# Substitutions in a minibinder against an ascorbate-specific EIIA component

The surface this binder covers spans two helical patches and the loops between them on the ascorbate-specific PTS system EIIA component from Bacillales. It mixes exposed hydrophobic side chains with small polar and charged ones.

Target sequence: MLCELLTRDSIQFIDEISTWEEAIRLAAQPLLKDGSIQDSYIQAMIQNVKDIGPYIVIAPDIAIPHSRPENGVNRVGMSFLKCHKPVAFSEKVEHQVRLFFVLAATDNESHLGALSQLTEVLSDPESLQTLLTTDSIEAVLHLIQAKNNQ

Starting binder, 63 residues: MSKEIEIRIAEYNEEKKIFTLAVIVRVGDYELRIPLGGNYPYTEENLKENRKMAERLVELLKQ

Predicted structure:
Amino acid sequence: MLCELLTRDSIQFIDEISTWEEAIRLAAQPLLKDGSIQDSYIQAMIQNVKDIGPYIVIAPDIAIPHSRPENGVNRVGMSFLKCHKPVAFSEKVEHQVRLFFVLAATDNESHLGALSQLTEVLSDPESLQTLLTTDSIEAVLHLIQAKNNQ
Amino acid sequence: MSKEIEIRIAEYNEEKKIFTLAVIVRVGDYELRIPLGGNYPYTEENLKENRKMAERLVELLKQ
Repeated sequence: MLCELLTRDSIQFIDEISTWEEAIRLAAQPLLKDGSIQDSYIQAMIQNVKDIGPYIVIAPDIAIPHSRPENGVNRVGMSFLKCHKPVAFSEKVEHQVRLFFVLAATDNESHLGALSQLTEVLSDPESLQTLLTTDSIEAVLHLIQAKNNQ
Repeated sequence: MSKEIEIRIAEYNEEKKIFTLAVIVRVGDYELRIPLGGNYPYTEENLKENRKMAERLVELLKQ
């Protein structure tokens, strides 16, 4: 379940981050610290964006940084970082991001499962508005728990 | 509320010959472009495998 992947220790609120590379590094730190991913996974996520563009930006304000499991995933995990001031992935306005969900999965099925559950949350306008306006770890956890228990 | 779902190549780099496939989900005026896990060399085998992943994601989204 999505709520088992996202924990209090993996939720961050930061006022400002200067670059998208740093935003990915900061967002991924909880997963690095708890051993879910290796540093190579963080480097791969950044390199993927450099190589092909900001494909991880799934909608205005929202990115899901991720890479393939062979690039350094030890176990399934998720982290969330909200940056109050938008972080630019490009000069395009639709590439301004405040919400970062780092996803680490060990195989395709777990990856797609986590993506589908996260998509349910993000496709709900009320849920998205809550994520964009809250500074409460409990509000984020409650929102994720409510969607997964449906 | 009905979802309109499309599968397409979201990004392509001609120099490196790599691509990313995505599932596009539209709900009303709202659109999500969900990539399937990273950059892959642009080959018939990778396109077929990425399409399988995309179809699996579509199945999960319709449950």

The binder's first two strands lie over target D51, I52 and Y55, and its third pairs with the backbone of target I58. Its helix rests against target L112, S116 and T119. Every structure here, like every gain, loss or tie, is a computational estimate rather than a measurement. Each candidate makes one substitution in the running best, and only improvements carry forward.

## R33→Q

Scoring R33→Q suggests unchanged binding to the target. In strand 3, both arginine and glutamine make a backbone-to-backbone hydrogen bond with target I58, which may explain why the side chain matters little. Binder L32 loses its contact with I58 at no evident cost.

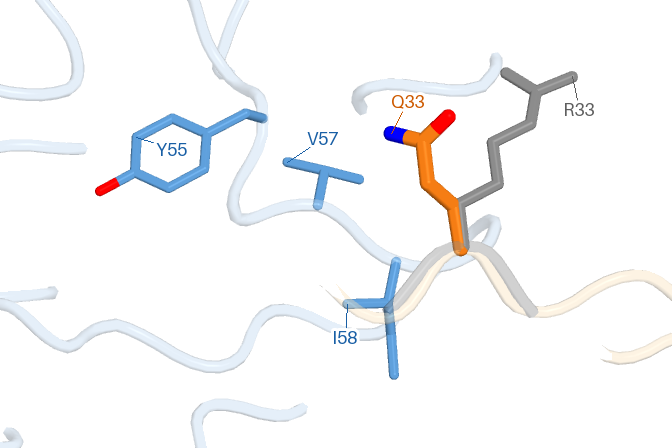
R33→Q near target Y55, V57 and I58, with the old side chain gray, the new one orange and target residues blue. In every panel, a dashed line is a polar contact in that particular model; the text goes by what most predictions agree on, which may be fewer bonds.

## L57→I

L57→I — predicted call: worse. The helix leucine rests on target S116, while isoleucine also reaches L115. Binder Y30 and L61 gain contacts with target A59 and E120, respectively. These additions do not explain the loss, though a β-branched side chain may suit the helix less well.

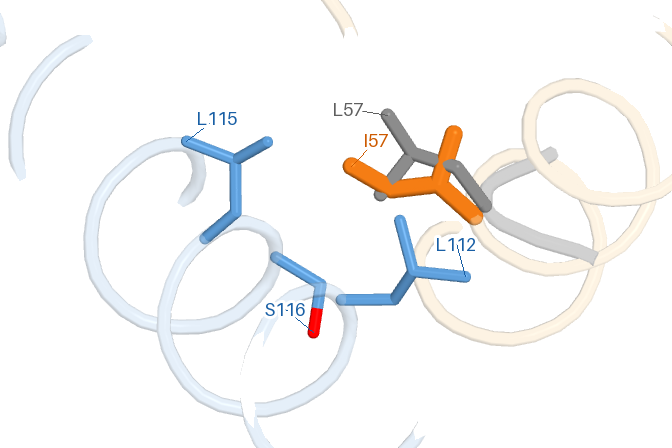
L57→I beside target L112, L115 and S116.

## Y30→I

The Y30→I variant's predicted binding outperforms the running best. In strand 3, tyrosine hydrogen-bonds to the backbone of target L122 and touches S123 and L128. Isoleucine gives up that bond and sits against S123 and P125.

Binder V25 and L32 now meet target T119, and binder V27 meets S123, while binder L32 leaves target I58 and binder I34 leaves T119. The smaller hydrophobic side chain may let this end of the sheet settle against the target. I30 carries forward.

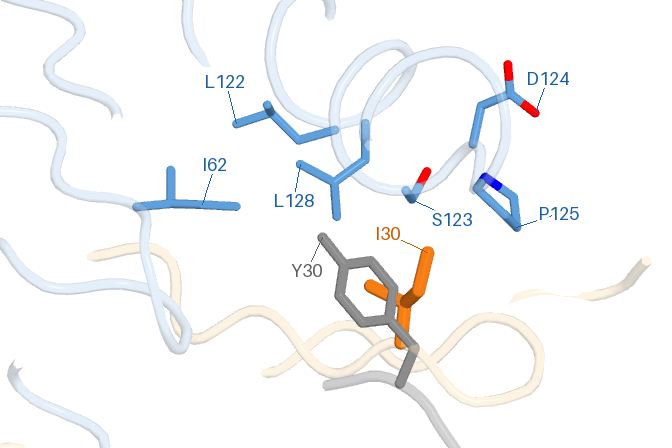
Y30→I among target L122, S123, P125 and L128.

## G37→N

Flag on G37→N: possibly no effect on predicted affinity. The loop glycine's backbone hydrogen-bonds to target H66. Asparagine instead pairs with the backbone of target R68, bonds to N108 and leans on H111. Binder L36 takes up a backbone bond to H66 and binder T20 reaches target I52, but binder N39 loses its hold on target N48. The gains and losses may cancel.

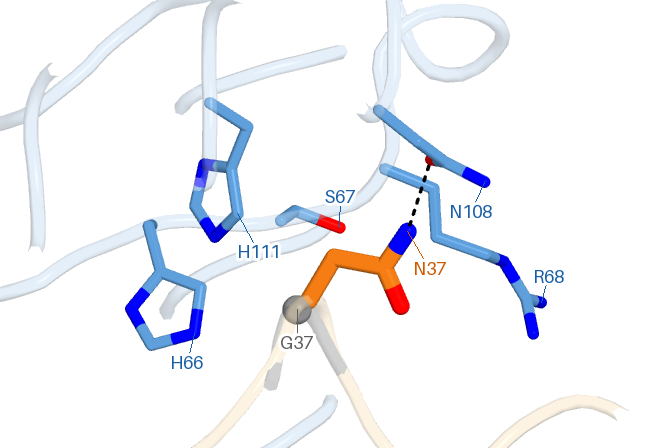
G37→N with target H66, R68, N108 and H111.

## R56→K

Scoring R56→K suggests binding stays about level. Lysine keeps this helix position against target L112 but lacks arginine's salt bridge to target E109. That bridge appears to contribute little, as is common for ion pairs exposed to water.

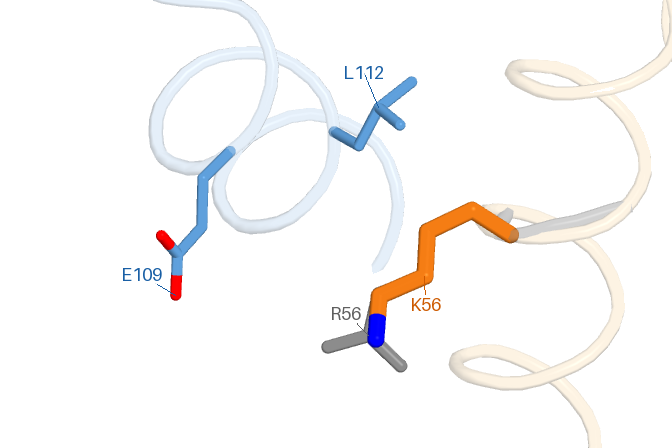
R56→K beside target E109 and L112.

## P35→S

P35→S — predicted call: no difference. In this comparison, the strand 3 proline lies against target Y55, I58 and H66. Serine still touches Y55, hydrogen-bonds to that residue's backbone and uses its own backbone to bond with H66. These polar contacts plausibly offset the lost packing.

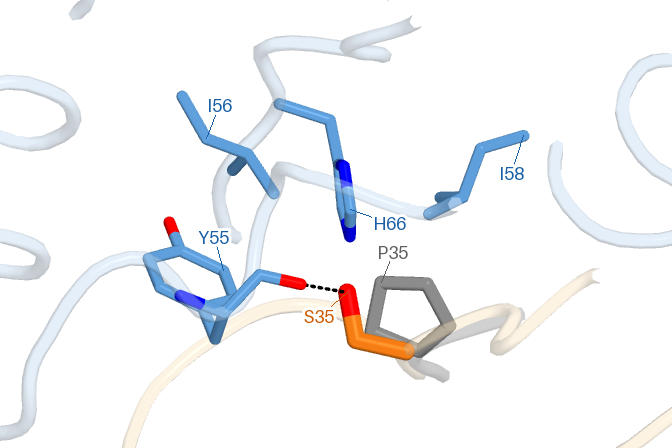
P35→S near target Y55, I58 and H66.

## G38→A

The G38→A variant's modelled binding parallels the running best. The loop glycine only grazes target N48, Y55 and H66, whereas alanine rests on target S67. There seems to be room for a methyl group, but little reward for it.

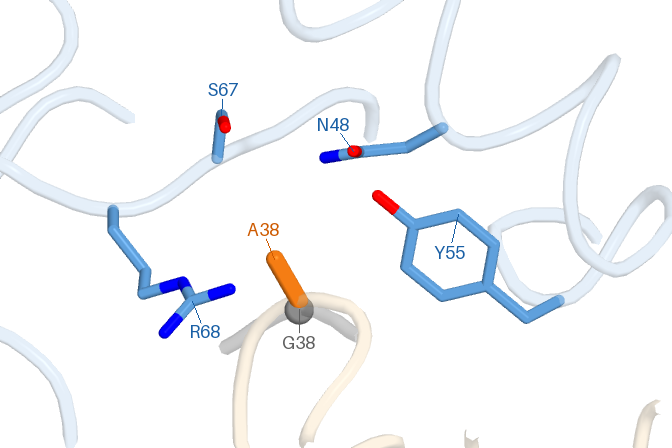
G38→A with target N48, Y55, S67 and R68.

## N13→S

Flag on N13→S: affinity is expected to stay about the same. In strand 1, asparagine hydrogen-bonds to the backbone of target D51. The shorter serine loses this bond and merely brushes target I52, so the bond looks dispensable.

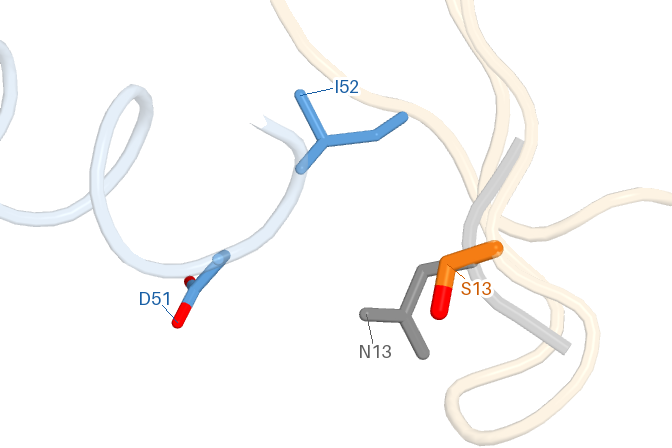
N13→S beside target D51 and I52.

## T20→V

Scoring T20→V suggests better predicted binding. The strand 2 threonine contacts target Y55, and valine contacts both I52 and Y55. Exchanging a hydroxyl for a methyl preserves the branched shape and probably matches this hydrophobic patch better. The gain comes although binder R33 no longer packs against target I58 and binder G37 loses its backbone bond to target H66. V20 joins I30 in the running best.

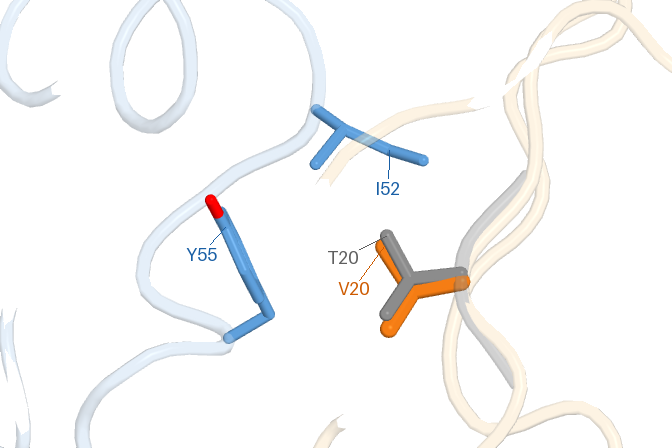
T20→V against target I52 and Y55.

## N39→V

N39→V — predicted call: no difference. The loop asparagine touches target N48 and I52, hydrogen-bonds to the N48 backbone and bonds through its own backbone to target R68. Valine drops both bonds but extends the packing to target Y55, while binder G37 gains a backbone bond to target H111. The new contacts may compensate for the old.

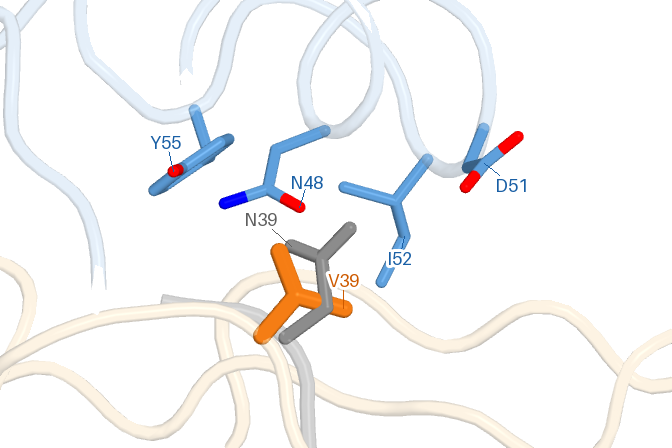
N39→V among target N48, D51, I52 and Y55.

## L21→M

The L21→M variant's computed binding matches the running best. Neither side chain at this strand 2 position makes lasting contact with the target, consistent with a conservative exchange outside the interface.

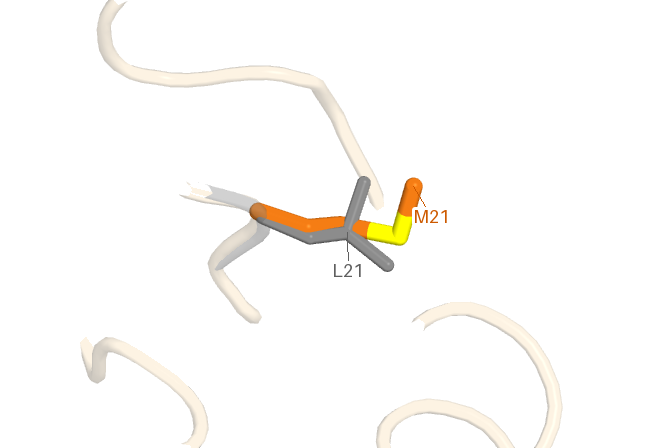
L21→M, with no target residue near enough to be drawn.

## L36→E

Flag on L36→E: a predicted affinity loss. The loop leucine makes only glancing contact with target H111 and L112. Glutamate adds a bond from its backbone to H111, but binder L32 loses contact with target T119. Placing a carboxylate near the target's leucines may cost more than the bond returns.

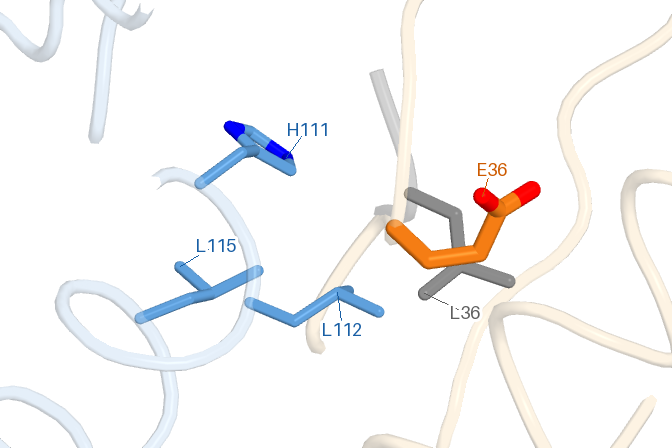
L36→E near target H111, L112 and L115.

## K16→Y

Scoring K16→Y suggests poorer predicted binding. The loop lysine lies against target D51 and forms a salt bridge with it, whereas tyrosine hardly reaches it. Binder E11 also loses target I52, binder I18 loses D51, and binder N39 loses its bond to the target N48 backbone. This charge pair may hold the surrounding contacts in place.

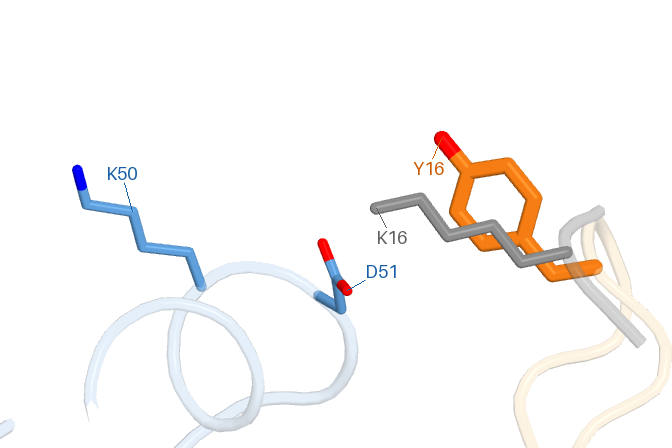
K16→Y beside target K50 and D51.

## V20→Y

V20→Y — predicted call: worse. Tyrosine touches target I52 and Y55 from strand 2, as valine does, and binder G37 regains its bond to target H66. The contacts alone do not explain the drop. Taken with threonine, the result suggests a site that suits a side chain both compact and nonpolar.

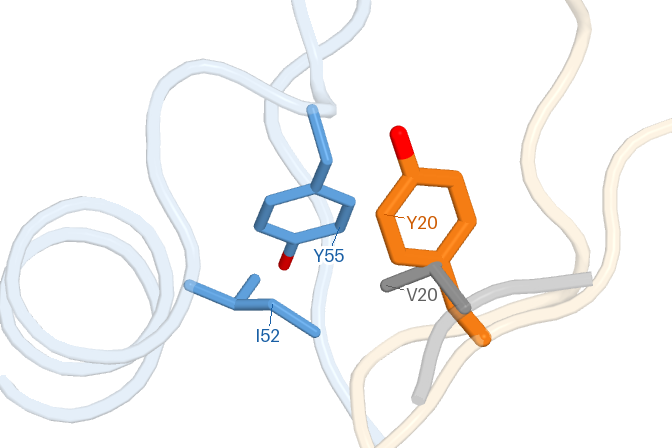
V20→Y against target I52 and Y55.

## I30→E

The I30→E variant's modelled binding underperforms the running best. Glutamate loses isoleucine's packing with target S123 and P125 and finds no stable partner. Binder V25 and L32 leave target T119, and binder V27 leaves S123, although binder G37 again bonds to target H66. The charged side chain probably prefers water, undoing the fit gained when isoleucine replaces tyrosine.

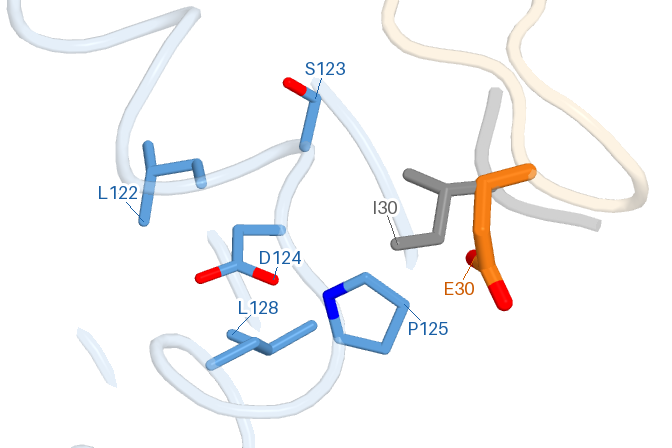
I30→E among target S123, D124, P125 and L128.

## P35→R

Flag on P35→R: a large predicted affinity loss. Proline rests on target Y55 and H66. Arginine keeps the Y55 contact and hydrogen-bonds to the backbones of target Y55 and V57, while its own backbone and that of binder G37 bond to H66.

The added bonds do not account for the result. Since serine is tolerated here, losing the proline ring is unlikely to be the cause. More plausibly, a long, charged side chain is costly to bury in the middle of the interface.

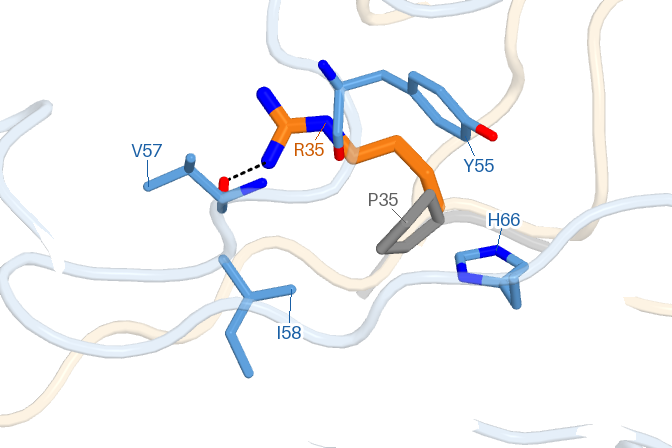
P35→R with target Y55, V57, I58 and H66.

## N39→Q

Scoring N39→Q suggests weaker predicted binding. Glutamine touches and hydrogen-bonds to target N48 and D51, but gives up asparagine's contact with target I52 and its bonds to the N48 backbone and R68. Valine sheds those same bonds without penalty while keeping I52, so the lost packing or the extra length is the likelier cause.

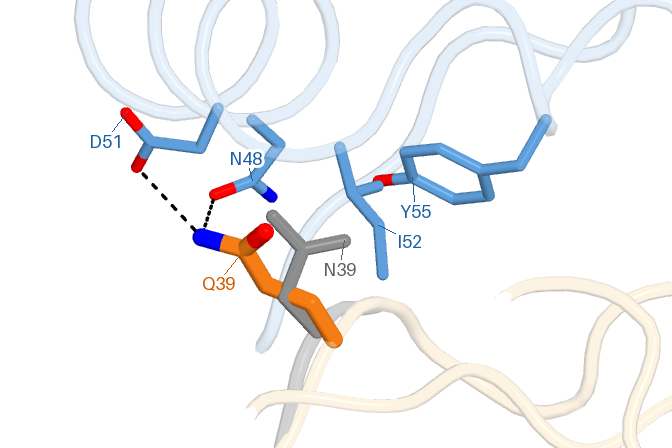
N39→Q among target N48, D51, I52 and Y55.

## The design with Y30→I and T20→V

The overall best carries Y30→I and T20→V. It is predicted to bind better than the starting design, and its interface is modelled with confidence.

Final sequence: MSKEIEIRIAEYNEEKKIFVLAVIVRVGDIELRIPLGGNYPYTEENLKENRKMAERLVELLKQ

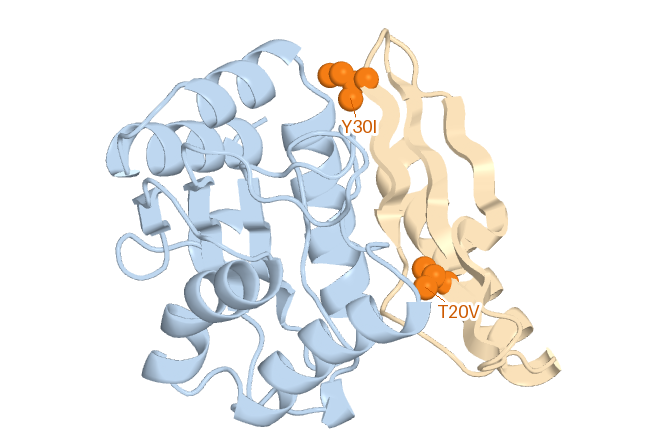
The whole final complex, with the target pale blue, the binder pale orange and the side chains of I30 and V20 as orange spheres.

## What this target wants from a binder

The predictions favor compact hydrophobic side chains on the binder's sheet: valine at position 20 against target I52 and Y55, and isoleucine at 30 against target S123 and P125. Between them, position 33 pairs through its backbone with target I58, and position 35 suits a small residue such as proline or serine.

They also favor lysine at binder position 16 opposite target D51, asparagine or valine at 39 within reach of target I52, and leucine over isoleucine at 57 against the target helix. The polar side-chain contacts of binder N13 and R56 appear more replaceable.

The predictions disfavor tyrosine at binder positions 16, 20 and 30, glutamate at 30 and 36, glutamine at 39 and, above all, arginine at 35. On this surface, a side chain of the right size and polarity appears to matter more than an added hydrogen bond.